The target is a DUF4468 domain-containing protein from Myroides.

Target sequence: MKKKNLRWTRWILGTIIVLCSFVSYGQRIQQDIFDDLVYKADHYKAKLKKNIFDDLTFTDSNNNSLTFNKAYLEKKMGPNYNEVDVKSMFFQDLVMDYMQISGYEANYTIDILGKLTITDNQGKKLTAKEDIFGALQIKSETKKNNWNITTTLSGDLEYKGANQSATLTKNTAGNRVYIDSNKTKIELPIGVWESLVKKHKTEYHAFASIIEQFLVQIM

Starting minibinder: MNILDFFEEFRRRGGNPPFEITEIYLEYLEKNIDKLTPKEKEEFYKFKEEFNEAKRRRERRFFRRL

Computed backbone of the complex, before any changes:
Amino acid sequence: MKKKNLRWTRWILGTIIVLCSFVSYGQRIQQDIFDDLVYKADHYKAKLKKNIFDDLTFTDSNNNSLTFNKAYLEKKMGPNYNEVDVKSMFFQDLVMDYMQISGYEANYTIDILGKLTITDNQGKKLTAKEDIFGALQIKSETKKNNWNITTTLSGDLEYKGANQSATLTKNTAGNRVYIDSNKTKIELPIGVWESLVKKHKTEYHAFASIIEQFLVQIM
Amino acid sequence: MNILDFFEEFRRRGGNPPFEITEIYLEYLEKNIDKLTPKEKEEFYKFKEEFNEAKRRRERRFFRRL
């Protein structure tokens, strides 16, 4: 009787501890002992896992899986991409983007030559590299969207997609004029353009950023 | 340069405004505040507050583009 009561007491305490642990899993994002991030919500779970090469892999309960190599992560997010605050923001964005879809697979890599490649299981293939003249060449080979960004002889930037286009031209005042096929027309003071180029490192990436803010996701 | 046209483009976008370029544009205007008319200054400060509130809403949603 006394030993049986002590065993029941320990069993009840163990049950309470386990139940309290399950309540603590109600938080949105938690870090485990392996530096992996876990997101838990009703009927949805996601994980961002690091491997021995410091690559990151996002997986979730909707069978989505995205992989990002170290070189890609460093270029997109800087050398501190694996710090918990930075990584958590990246993970949260992935959760928000993919919790409503299923069965999506993608791979984001930068190789030792600096060539960016993005592929997925829906036929997307995007590559970016500099040509022998130092000009950035971005090519998309997707089932849904083929596009490119080029420069004209006058130094204007042109984007062409399947059903979409945009230009960034220099006017006589030295400002930049963005025009797109969705009838957006924005004049940027040269100081704004120069700040955008400095942030994105190249005119091509700055122009791609404008396109993604006003027209369509391309990268 | 017509700064009011830019502010209207931000407003027209509703739930998906161009946060990055707008932030850079506002930083540029603040550095050049002495070149704005009194009316433009008033509209700049109104819009800056509107932008900061929109940015706080986005940060609470943890939304990012890939």

All structures and effects on binding are computed predictions, not measurements.

The first design puts arginine in place of binder Ile24, isoleucine in place of Phe63 and glutamate in place of Arg65. Only Ile24 has steady contacts, with target Val192 and Leu196. The modelled interface deteriorates sharply, leaving no reliable pose. A charge probably suits this hydrophobic patch poorly.

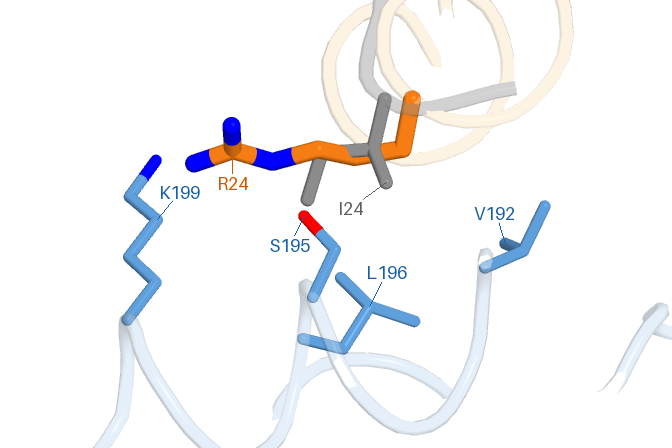
Arginine (orange) in place of Ile24 (gray), near target Val192 and Leu196 (blue). Here and below, any dashes link polar atoms that lie close in one sampled model; the text goes by what most predictions agree on, which may be fewer bonds.

Next come asparagine in place of Arg13, arginine for Glu20, glutamate for Tyr25 and serine for Phe62. On the target, Arg13 hydrogen-bonds to Thr184 and the Phe214 backbone, Tyr25 covers Leu188, Pro189 and Val192, and Phe62 grazes Met96. Glu20 forms a salt bridge with target Lys199 and hydrogen bonds with His200, Ser209 and Gln213. The design greatly underperforms the starting baseline in silico and cannot be placed reliably. Reversing the charge beside Lys199 and charging a nonpolar contact could both contribute.

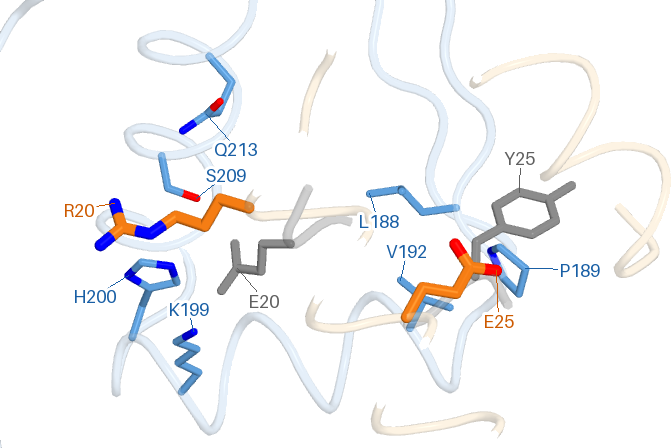
Arginine for Glu20 and glutamate for Tyr25, with target Lys199 and Leu188.

Serine in place of Met1 accompanies glutamine for Arg13, glycine for Pro18 and leucine for Ile21. Pro18 and Ile21 rest on target Gln213 and Phe214, and Ile21 also reaches Leu188 and Ile210. The set is predicted to impair binding severely. With no dependable pose, the cause is unresolved.

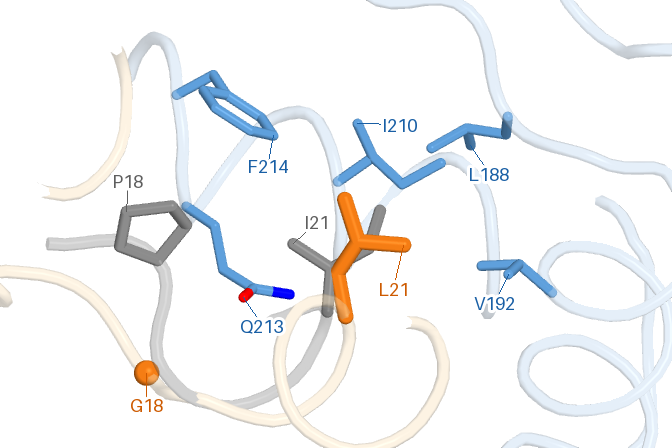
Leucine for Ile21 and glycine for Pro18, by target Gln213 and Phe214.

Aspartate in place of Glu9, which lies against target Ile186 and Phe214, joins glutamine for Glu20, leucine for Phe62 and arginine for Phe63. The modelled interface deteriorates. In a shifted pose, Asp9 loses target Phe214 and Ile21 loses target Leu188. Gln20 keeps the hydrogen bonds but not the salt bridge, suggesting that the charge matters.

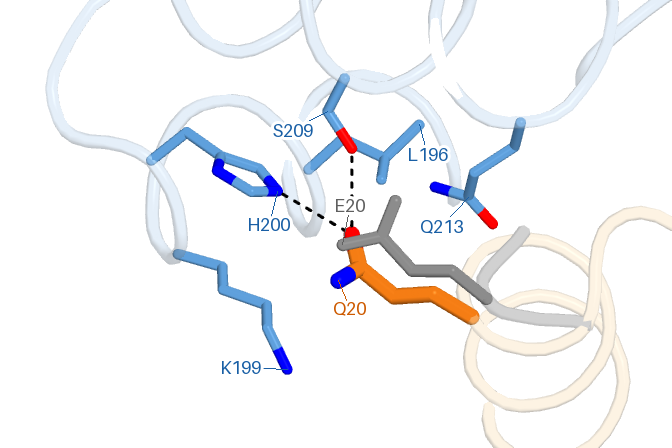
Glutamine for Glu20, among target Lys199, His200 and Gln213.

Another design has glycine in place of Glu9, leucine for Glu20, serine for Phe62 and histidine for Arg65, again changing the partners of target Ile186 and Lys199. It underperforms badly in silico, and its placement is uncertain. Leucine cannot make glutamate's polar bonds, and glycine may loosen the first helix.

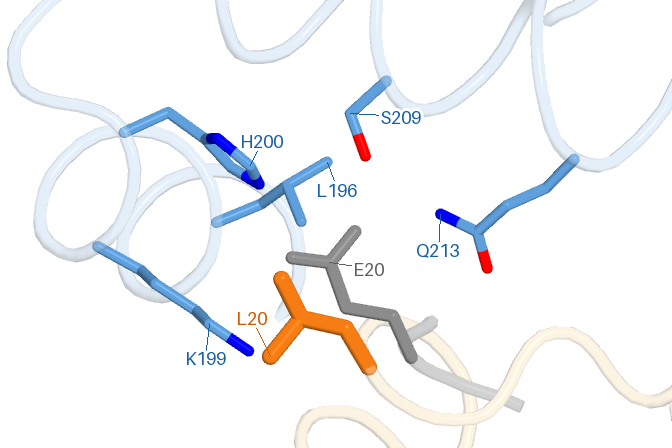
Leucine for Glu20, facing target Leu196, Lys199 and His200.

Tryptophan in place of Tyr28 comes with lysine for Arg64 and histidine for Arg65. Tyr28 sits on target Pro189, Gly191 and Val192, while neither arginine has a steady partner. These substitutions are predicted to impair binding. Trp28 keeps the same neighbours, Lys64 pairs with target Asp93 and Asp97, and His65 reaches target Tyr72 and Phe90. The binder shifts, however, and Glu9 leaves target Phe214. Added contacts evidently need not mean a better fit.

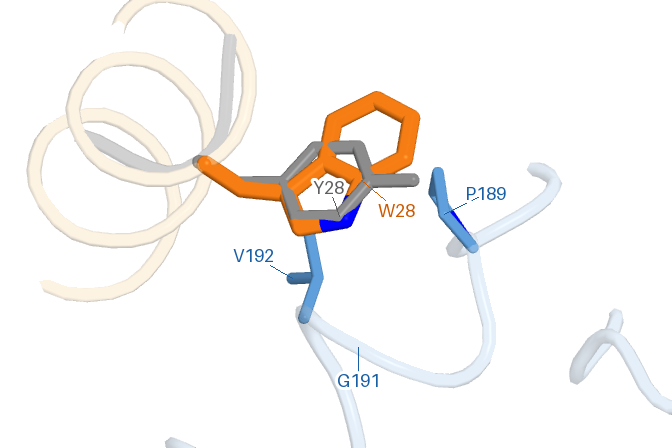
Tryptophan for Tyr28, over target Pro189, Gly191 and Val192.

Now consider aspartate in place of Glu9, isoleucine for Pro18, alanine for Glu20 and tyrosine for Leu66. The first three positions surround target Gln213 and Phe214, and Leu66 brushes target Met219. The modelled interface deteriorates greatly, with no settled pose. Alanine's inability to sustain the Glu20 network is one plausible cause.

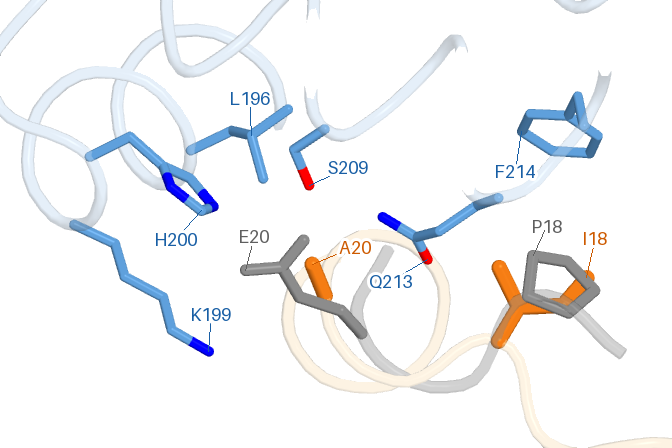
Alanine for Glu20 and isoleucine for Pro18, near target Lys199 and Phe214.

Methionine in place of Asn2, isoleucine for Phe10 and arginine for Pro17 alter positions without steady target contacts. The modelled interface improves, and this design becomes the baseline. Met2 lies against target Glu187 and Pro189, Ile10 meets target Phe214, and Arg17 remains free. As the pose shifts, target Leu196 trades binder Glu20 for Ile21, and Glu9 leaves Phe214. Broader nonpolar packing by the first helix may explain the gain, though no substitution is tested alone.

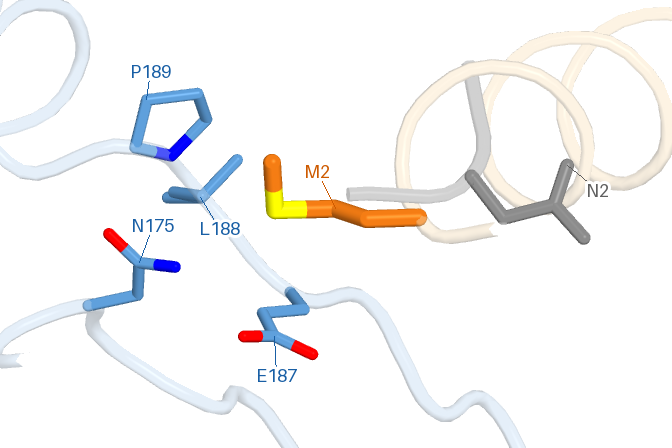
Methionine for Asn2, beside target Glu187 and Pro189.

On this baseline come glutamine in place of Arg13, glycine for Pro18, arginine for Lys41 and glutamate for Arg60. Arg13 and Pro18 both touch target Phe214, while the others lack steady contacts. The design outperforms the baseline in silico, and all four substitutions carry forward. Gln13 retains target Thr184 and Phe214 but loses the backbone hydrogen bond. Gly18 only grazes the target, yet Arg17 now reaches target Phe214, Glu20 regains Leu196, and Arg65 pairs with target Asp97. Glycine may let the loop settle differently. Gln13 and Gly18 also appeared in the third design, so that loss may reflect Leu21, Ser1 or the different background.

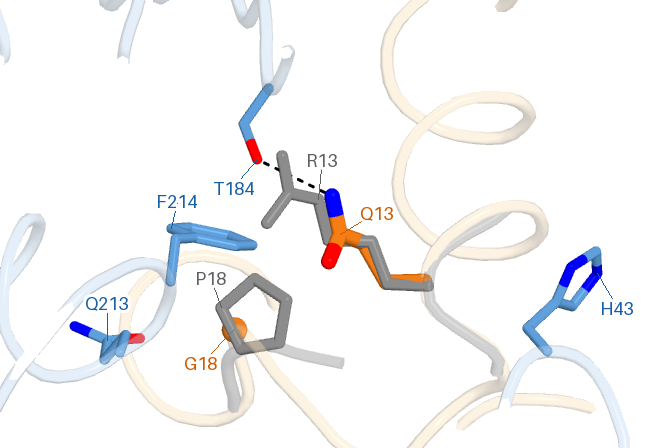
Glutamine for Arg13 and glycine for Pro18, with target Thr184 and Phe214.

Methionine in place of Gln13, the partner of target Thr184, joins leucine for Asn16, aspartate for Glu20 and lysine for Arg61, which skims target Met96. The prediction is severely impaired binding. Met13 loses the hydrogen bond, Asp20 keeps target Lys199 and His200 but misses Ser209 and Gln213, and Arg17 and Ile21 leave target Phe214. Aspartate seems too short to span the polar site.

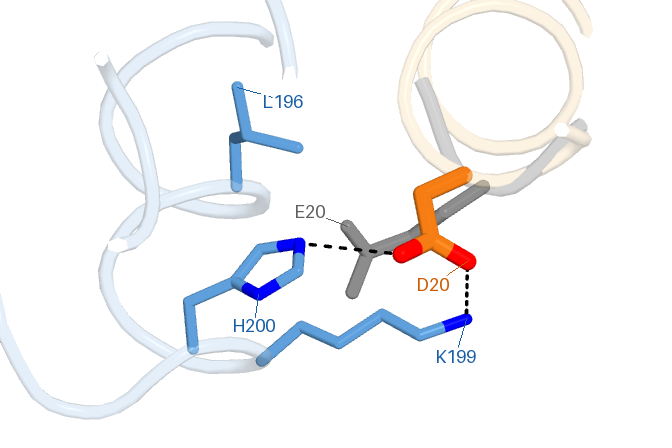
Aspartate for Glu20, by target Lys199 and His200.

Valine in place of Phe6, which leans on target Ile186, is combined with phenylalanine for Gln13 and glutamine for Glu60. The modelled interface deteriorates steeply, and no convincing pose emerges. Valine may leave a gap, while the Phe13 side chain cannot hydrogen-bond to target Thr184.

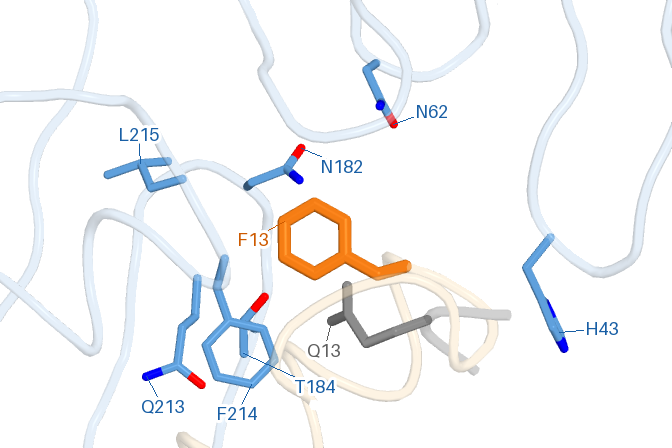
Phenylalanine for Gln13, near target Thr184 and Phe214.

The next design has proline in place of Glu9, methionine for Arg12 and serine for Phe19. The old residues respectively touch target Thr184, hydrogen-bond to the Lys183 backbone and graze Gln213. It underperforms heavily in silico, without a trustworthy pose. Proline may disrupt the helix, and methionine cannot replace arginine's hydrogen bond.

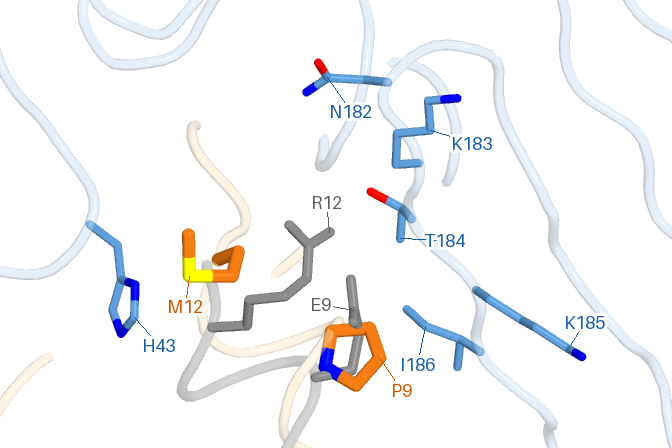
Proline for Glu9 and methionine for Arg12, along target Lys183 and Thr184.

Threonine in place of Arg17, which lies on target Phe214 and bonds to its backbone, accompanies glutamine for Glu20 and histidine for Glu60. Together they are predicted to impair binding greatly. Thr17 loses the backbone bond, Gln20 again lacks the salt bridge, and Ile24 slips off target Val192. Both polar losses probably matter.

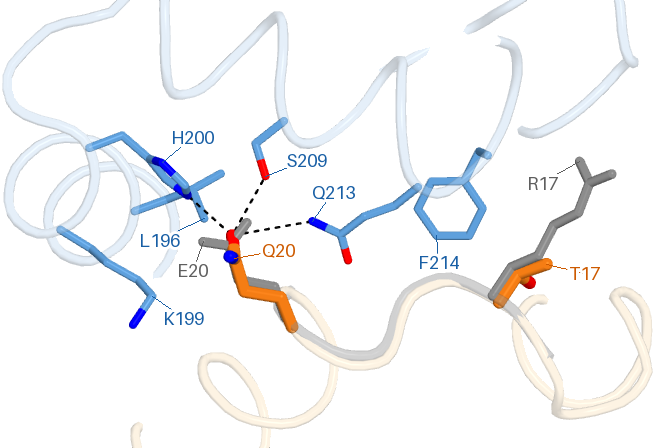
Glutamine for Glu20 and threonine for Arg17, with target Lys199 and Phe214.

Aspartate in place of Met2, the neighbour of target Glu187 and Pro189, comes with arginine for Gln13, tyrosine for Arg17 and arginine for Glu60. A large deterioration of the modelled interface follows. Arg13 gains the bond to the target's Phe214 backbone that Tyr17 loses. Although binder Met1 reaches Pro189, Asp2 has no steady contact, perhaps because Glu187 repels it.

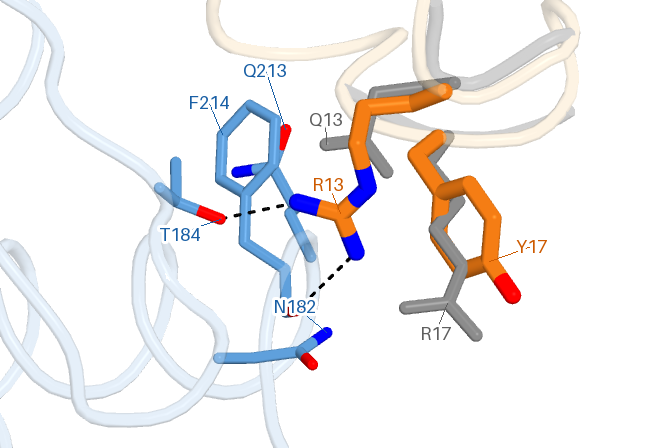
Tyrosine for Arg17 and arginine for Gln13, around target Thr184 and Phe214.

Aspartate in place of Met2 and arginine for Gln13 recur, now with phenylalanine for Glu9, which touches target Thr184. In silico, the design underperforms by a wide margin. Phe9 covers target Thr184, Ile186 and Phe214, but Asp2 is again unengaged. Arg17 stops resting on Phe214, and Glu20 loses hydrogen bonds to target Ser209 and Gln213. These losses apparently outweigh the new packing.

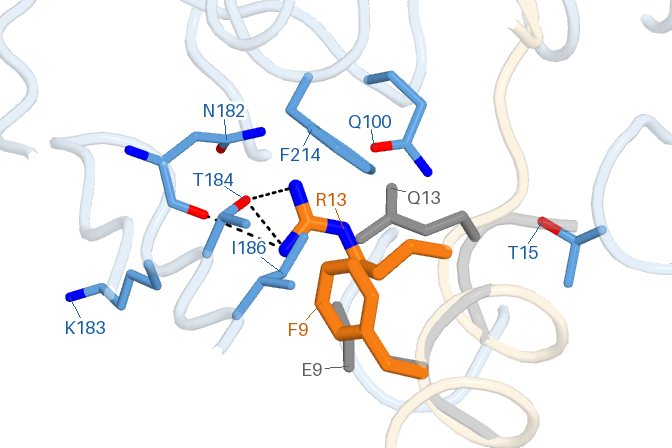
Arginine for Gln13 and phenylalanine for Glu9, near target Thr184 and Ile186.

Glutamine in place of Ile21 joins leucine for Phe63 and lysine for Arg64. Ile21 nestles among target Leu188, Leu196 and Phe214, whereas Arg64 only brushes target Asp93. The modelled interface deteriorates drastically and the pose becomes uncertain, probably because a polar amide fits that hydrophobic cluster poorly.

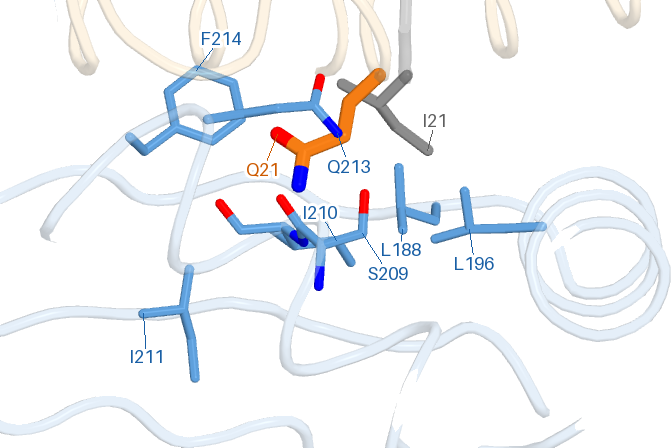
Glutamine for Ile21, amid target Leu188, Leu196 and Phe214.

The best design is the ninth, which far outperforms the start in silico. It carries Met2, Ile10, Gln13, Arg17, Gly18, Arg41 and Glu60.

Its sequence: MMILDFFEEIRRQGGNRGFEITEIYLEYLEKNIDKLTPKEREEFYKFKEEFNEAKRRREERFFRRL

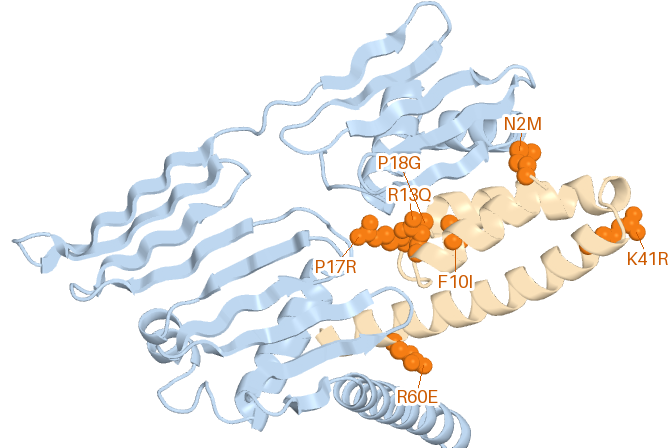
The whole complex, with the target pale blue, the binder pale orange and substituted side chains as orange spheres.

The predictions favor a second binder helix with aliphatic Ile21 and Ile24 and aromatic Tyr25 and Tyr28, covering the target's nonpolar surface around Leu188, Pro189, Val192 and Leu196. Beside them, binder Glu20 appears to supply both the charge and the reach for target Lys199, His200, Ser209 and Gln213. Every design replacing it underperforms, though always with other substitutions present.

Along the binder's first helix and loop, the predictions favor hydrophobic side chains at positions 2, 6 and 10, a hydrogen-bonding partner for target Thr184 at 13, and Arg17 against target Phe214, followed by a flexible Gly18. They disfavor designs with charged or amide side chains at 21, 24 or 25, aspartate at 2, or helix breakers at 9.